# Reshaping a minibinder for a ribonuclease P protein

The surface this binder covers is made of a short helix, the strands beside it and their adjoining loops. It offers a mix of hydrophobic side chains, polar groups and exposed backbone. It belongs to the ribonuclease P protein component from Dehalococcoidia, and the binder is a 93-residue miniprotein with four helices.

Target sequence: MQEGKTRYLTKTSQYVMVHKSGSLWSGNLLVIKALPNGFSYNRFGFIVGKKVGKAVARNRVKRLLREIMRQTKAKPGWDIVFIARPDAEKAGFTELKSQTCKLLFKAGLIVENYEKTRLSPD

Starting binder: LEALLRETARLVREAAEGVGNMTLEEFKRLFRALMRLLKRVKEELERAIREGASEATIEALRRAYRQIARAMYFMLDAGPPGAEDWVRRYGNQ

Predicted structure:
Amino acid sequence: MQEGKTRYLTKTSQYVMVHKSGSLWSGNLLVIKALPNGFSYNRFGFIVGKKVGKAVARNRVKRLLREIMRQTKAKPGWDIVFIARPDAEKAGFTELKSQTCKLLFKAGLIVENYEKTRLSPD
Amino acid sequence: LEALLRETARLVREAAEGVGNMTLEEFKRLFRALMRLLKRVKEELERAIREGASEATIEALRRAYRQIARAMYFMLDAGPPGAEDWVRRYGNQ
Repeated sequence: MQEGKTRYLTKTSQYVMVHKSGSLWSGNLLVIKALPNGFSYNRFGFIVGKKVGKAVARNRVKRLLREIMRQTKAKPGWDIVFIARPDAEKAGFTELKSQTCKLLFKAGLIVENYEKTRLSPD
Repeated sequence: LEALLRETARLVREAAEGVGNMTLEEFKRLFRALMRLLKRVKEELERAIREGASEATIEALRRAYRQIARAMYFMLDAGPPGAEDWVRRYGNQ
């Protein structure tokens, strides 16, 4: 078993499930959609469309999001899709990570104390 | 709420019994029914949370939401030939 390996959505049908039936949380850089998957692990997907920029910019945003998810500890059992908004093109790692954590916190998907000093949401 | 949870149990059981053995037409019919149910349960869950329904009601709806999604993912994993293509087109509507 490859502990610490991040798992991703690998089929279009999985993206369709999250898109059509998942719950949505929005920020100015990212939208997150999440759907319970019934498994003991999470799966992540990223949608970085042409509105974000040219291929180099899109690939940079994807790389940053993948790294953020490797560092982020979310509650298990969720399929989570990150959708980059156009302003993500100009965002750095810190800004994207901050919004990721905030959106996951709003969604109730952060493992307790994940935000270092914050307890469960009120 | 009771009727929604009964329908969830019924459709989830139907999906489990048919996994790996559905025709494409049976798959399409059940997938549409489960998708409608999943959306209804999600909407009811969101409303229940917003309106401060009992913890028991909210937990029942959360469990239903998980159960339907899991059943649909199992159907997708073992879907008949053509199911993945059909679902992809369904999602682009």

All structures and binding changes described here are computational predictions, not laboratory observations. Each trial makes a swap in the current lead, the best design up to that point, and is judged against it.

## Trial 1: M72P

Binder Met72, in helix 3, rests against target Met17. Swapping it for proline is predicted to diminish binding sharply. Proline still reaches Met17, but hydrogen bonds to target Ser21 and Ser23 are reshuffled. Lacking a backbone NH, proline probably distorts the helix.

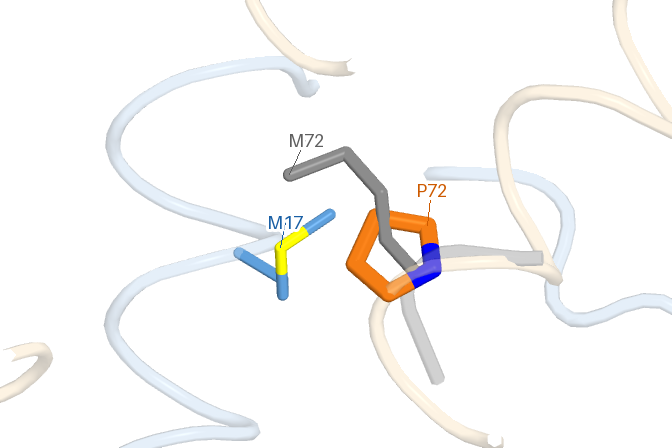
M72P beside target Met17, with the old side chain in gray, the new one in orange and the target in blue. The close-ups each come from a single predicted structure, whose polar contacts are dashed; a bond that most other predictions lack is treated as absent in the text.

## Trial 2: K42N

In helix 2, binder Lys42 hydrogen-bonds to the backbone of target Gly22. With asparagine here, predicted affinity falls steeply. The model cannot place the binder with confidence, so the new contacts are unknown. Asparagine may be too short to span the gap.

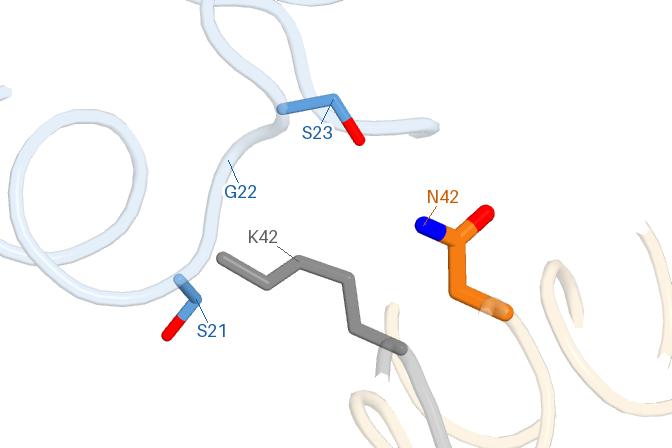
K42N with target Ser21, Gly22 and Ser23.

## Trial 3: K42W

The same lysine, with its bond to target Gly22, now becomes tryptophan. This design ranks far worse and has no reliable pose. Since neither a shorter nor a bulkier residue serves, lysine's flexible reach and charged tip may be what matter.

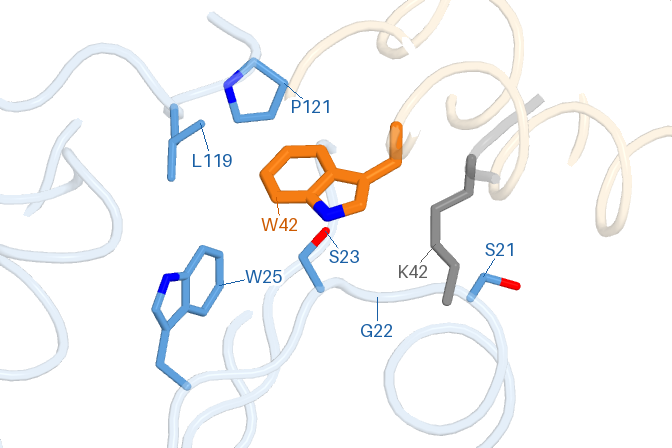
K42W with target Ser21, Gly22, Ser23 and Trp25 among the residues drawn.

## Trial 4: R70D

Binder Arg70, in helix 3, lies against target Gly38. Aspartate in its place is expected to hurt badly. No dependable pose emerges, and because the swap both shortens the side chain and reverses its charge, either change could be responsible.

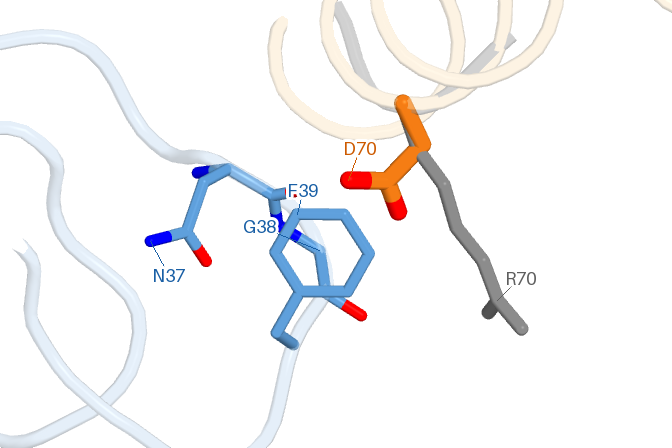
R70D overlaid on the earlier design's pose, near target Asn37, Gly38 and Phe39.

## Trial 5: A69I

The methyl group of binder Ala69, in helix 3, touches target Leu35. The isoleucine version is far inferior by the score. Its placement is uncertain, but a branched side chain plausibly needs more room than this spot allows.

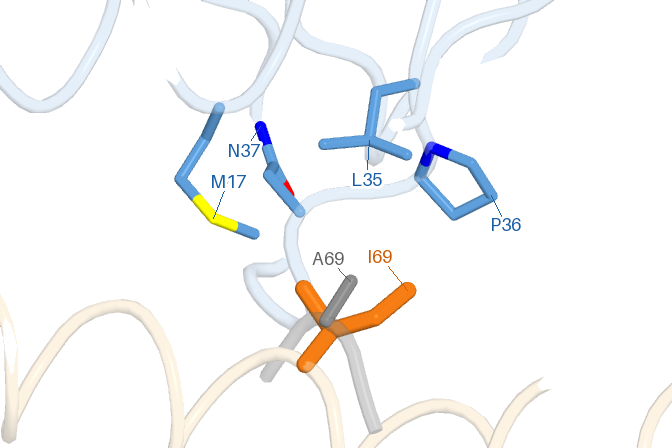
A69I with target Met17, Leu35, Pro36 and Asn37.

## Trial 6: V87N

In helix 4, binder Val87 sits against target Ser13 and Val16. Changing it to asparagine is predicted to diminish binding greatly, and leaves the pose in doubt. A polar amide may be a poor substitute for valine's compact, branched shape.

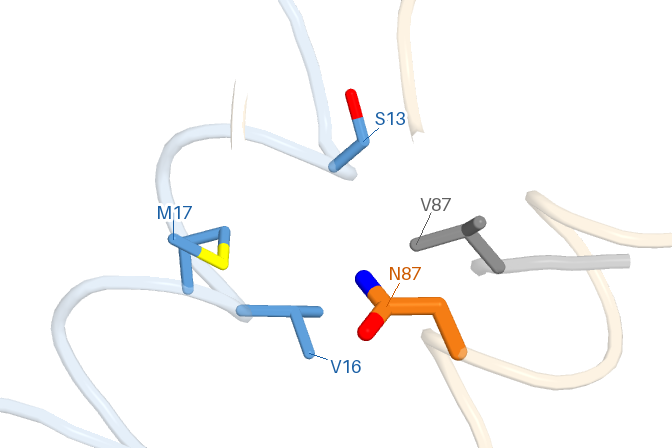
V87N with target Ser13, Val16 and Met17.

## Trial 7: Y90A

Binder Tyr90, also in helix 4, leans on target Lys20. When it is trimmed to alanine, predicted affinity falls a long way. Alanine makes no lasting contact, binder Glu46 loses its hydrogen bond to target Ser23, and binder Glu84 loses part of its hold on target Ser13. The ring may help seat the whole binder.

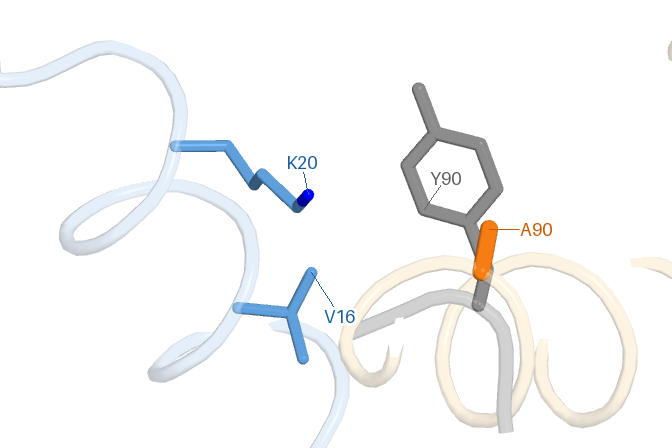
Y90A with target Val16 and Lys20.

## Trial 8: A69Y

Binder Ala69, next to target Leu35, is swapped for tyrosine. The result ranks far worse, with no trustworthy pose. Taken with the isoleucine result, this suggests that helix 3 runs too close to the target here to accept bulk.

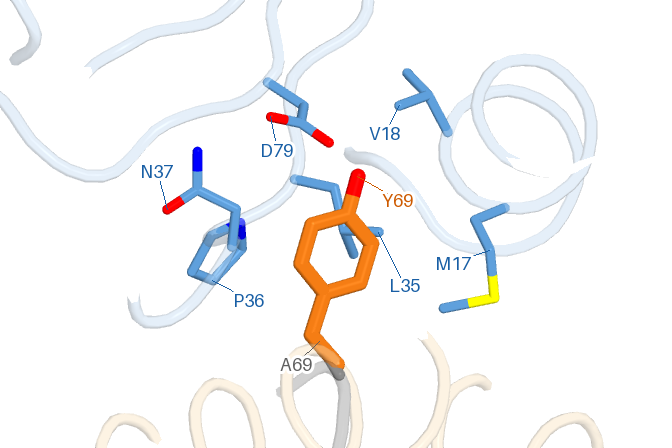
A69Y overlaid on the earlier design's pose, with target residues including Met17, Leu35, Pro36 and Asp79.

## Trial 9: M35D

In helix 2, binder Met35 lies against target Lys20, and aspartate puts a negative charge there. The swap is expected to hurt severely, and the model settles on no convincing pose. A salt bridge looks attractive on paper, but much of lysine is hydrocarbon, which methionine may cover better.

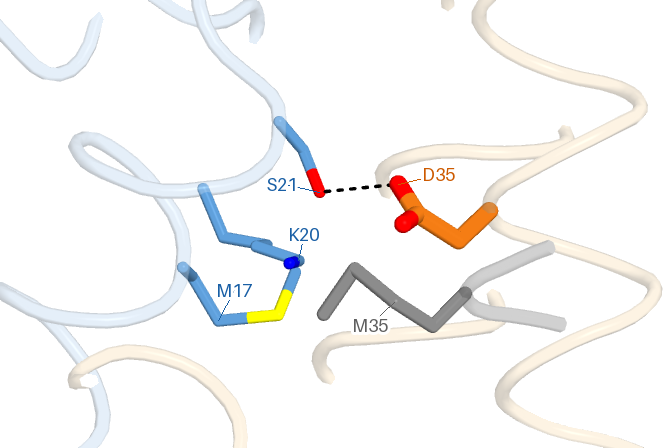
M35D with target Met17, Lys20 and Ser21.

## Trial 10: F31G

Binder Phe31, in helix 2, presses on target Met17. With glycine instead, the design is far inferior by the score. That contact disappears, as do others with target Gln14, Lys20 and Ser23, although binder Ala69 picks up target Pro36. Glycine likely leaves a cavity and loosens the helix.

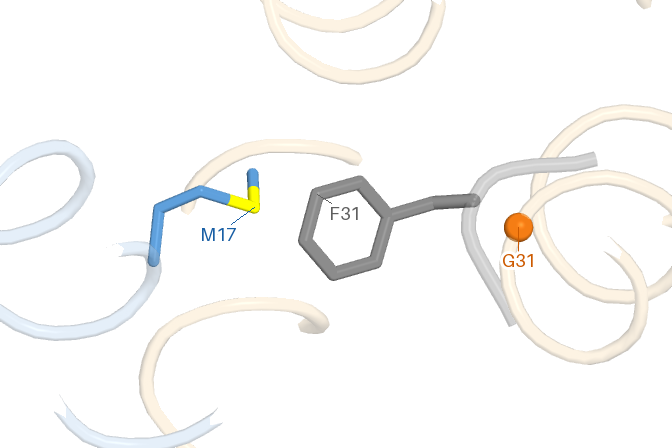
F31G with target Met17.

## Trial 11: V87T

Binder Val87, which touches target Ser13 and Val16, becomes threonine. This is predicted to boost binding, and the variant replaces the starting design as the current lead. The contacts are unchanged, so they do not explain the gain. Unlike asparagine, threonine keeps valine's branched shape, and its hydroxyl may suit a partly polar setting.

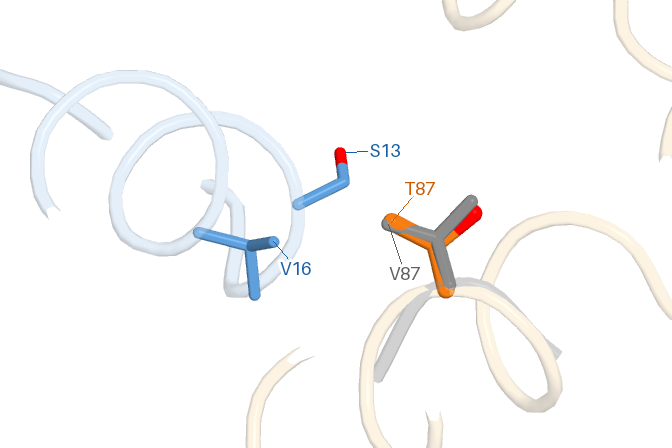
V87T with target Ser13 and Val16.

## Trial 12: K39W

In the current lead, binder Lys39 of helix 2 contacts target Lys20. Tryptophan at this position ranks worse. It only grazes target Lys20 and Ser21, while binder Lys42 loses its bond to target Gly22 and binder Glu84 its packing against target Ser13. The large ring may nudge its neighbors out of position.

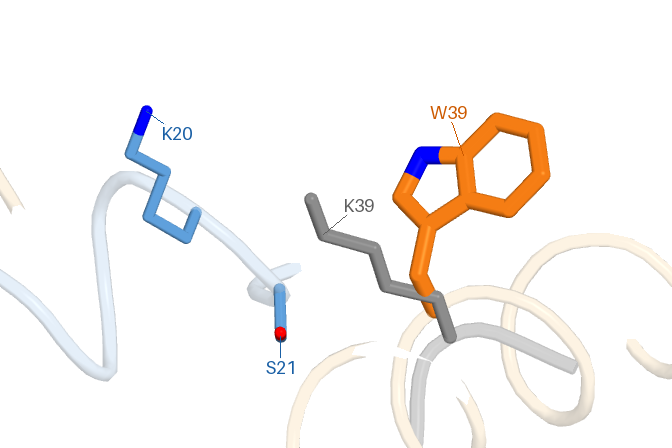
K39W with target Lys20 and Ser21.

## Trial 13: A69S

Serine adds a hydroxyl to binder Ala69, beside target Leu35. Predicted affinity rises, and the current lead becomes V87T+A69S. Serine trades the Leu35 contact for a hydrogen bond to the backbone of target Pro36. It is probably small enough to fit where isoleucine and tyrosine are not, and the bond may help in this design.

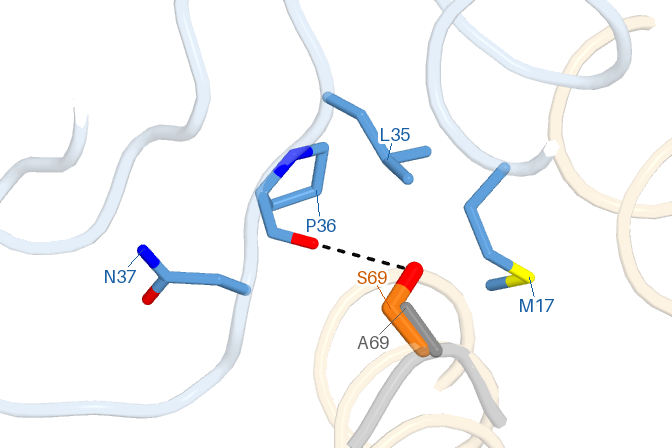
A69S with target Met17, Leu35, Pro36 and Asn37.

## Trial 14: W86F

Binder Trp86, in helix 4, has no consistent contact with the target. Replacing it with phenylalanine is predicted to diminish binding sharply. Phenylalanine has none either, but binder Tyr90 comes away from target Lys20. The tryptophan may brace helix 4 from within the binder.

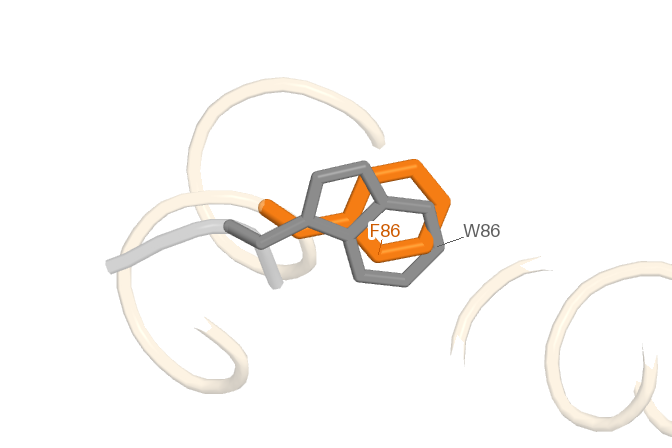
W86F, with no target residue near enough to draw.

## Trial 15: M35F

Phenylalanine replaces binder Met35 against target Lys20. Predicted affinity falls. The ring keeps that contact, but binder Tyr90 loses its own contact with Lys20. Flexible, nonpolar methionine may share this lysine more easily than a rigid ring can.

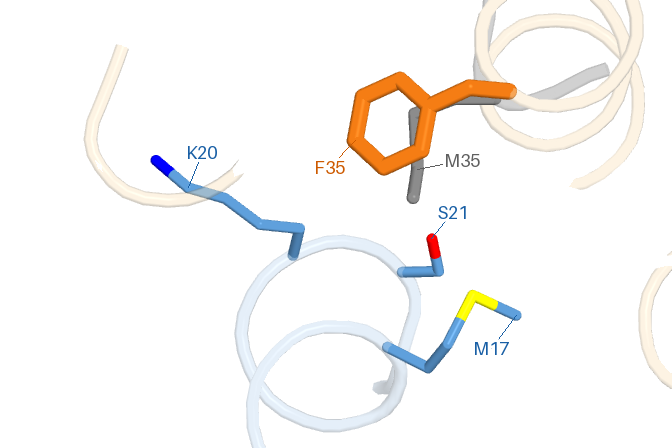
M35F with target Met17, Lys20 and Ser21.

## Trial 16: Y65R

Binder Tyr65, in helix 3, hydrogen-bonds to the backbone of target Ser21 and covers target Leu35 and Pro36. Arginine here ranks far worse. Only the Pro36 contact survives, and binder Lys42 lets go of target Gly22. Tyrosine probably suits the site because its ring both packs and positions a hydroxyl.

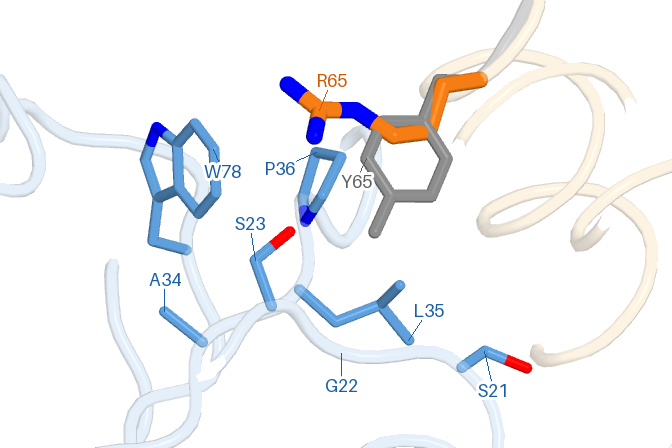
Y65R with target residues including Ser21, Gly22, Leu35 and Pro36.

## Trial 17: G18N

Binder Gly18, in helix 1, makes no stable contact with the target. The asparagine variant is inferior by the score. It gains no contact, so the interface offers no explanation, though an effect on the binder's own fold is possible.

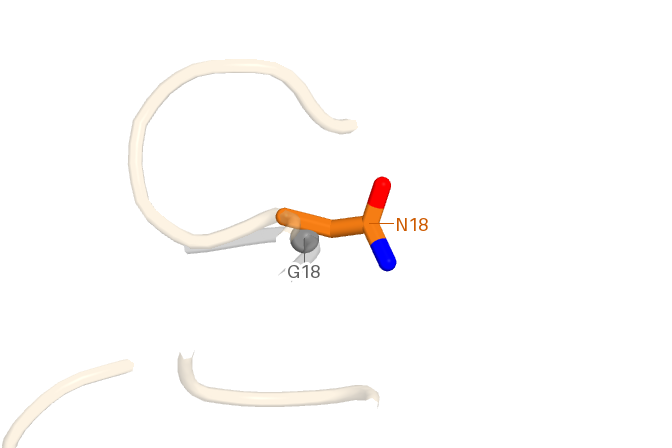
G18N, with no target residue near enough to draw.

## Trial 18: F74E

In the current lead, binder Phe74 of helix 3 meets target Phe39. Swapping it for glutamate is expected to help, and the change is carried forward. Glutamate only brushes Phe39, but other contacts appear. Binder Arg70 hydrogen-bonds to the backbone of target Gly38, while binder Ser69 and Lys42 settle against target Leu35 and Ser21, respectively. Removing the ring may let the binder sit more snugly.

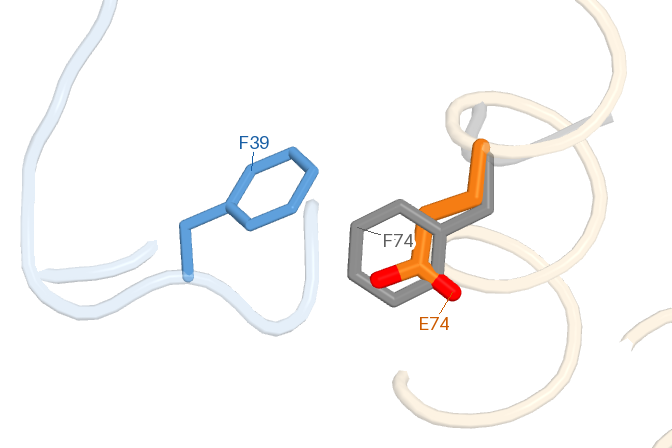
F74E with target Phe39.

## Trial 19: S69A

Binder Ser69, now touching target Leu35 and bonded to the backbone of target Pro36, goes back to alanine. Predicted affinity is about unchanged, so the current lead keeps serine. Alanine retains Leu35 but loses the hydrogen bond, and binder Lys39 gains contact with target Lys20. In this background, small size seems to matter more than the bond.

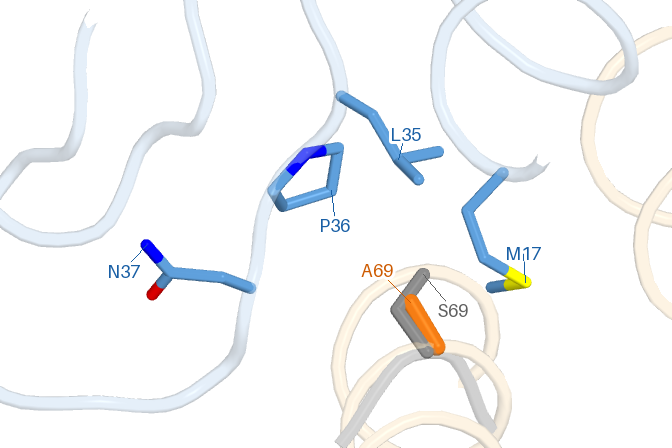
S69A with target Met17, Leu35, Pro36 and Asn37.

## The final design

The best design overall is V87T+A69S+F74E. It ranks far better than the start, and its interface is predicted with confidence.

Final binder: LEALLRETARLVREAAEGVGNMTLEEFKRLFRALMRLLKRVKEELERAIREGASEATIEALRRAYRQISRAMYEMLDAGPPGAEDWTRRYGNQ

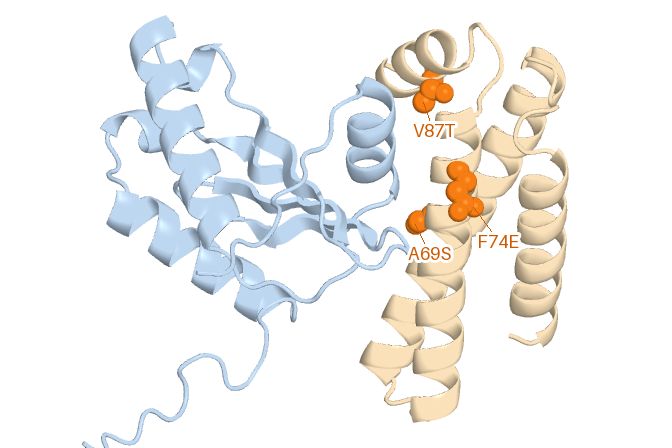
The whole final complex, with the target in pale blue, the binder in pale orange and the V87T+A69S+F74E side chains as orange spheres.

## What this target wants from a binder

The predictions favor hydrophobic cover for the target helix. Binder Phe31, Met72, Tyr73 and Leu76 gather around target Met17, while binder Met35 and Tyr90 lie against target Lys20. Methionine is preferred at binder position 35 over both an acid and a ring, and position 87 favors a compact, branched residue, with threonine the best of those tried.

Along target Leu35 to Phe39, the predictions favor a close-fitting helix 3: tyrosine at binder position 65, serine or alanine at 69, arginine at 70, and glutamate over phenylalanine at 74. Binder Tyr65, Ser69 and Arg70 all hydrogen-bond to target backbone, and long, flexible Lys42 reaches target Ser21 and Ser23. Binder Tyr73 bonds to target Asp79, and binder Glu84 to target Thr12 and Ser13, though no swap tests either position.

The predictions argue against bulk at binder positions 39, 42 and 69, aspartate at 35 or 70, and asparagine at 42 or 87. They also disfavor proline at 72 and stripping the rings from 31 or 90. Finally, they favor keeping binder Trp86 and Gly18, a reminder that a residue can matter without steadily touching the target.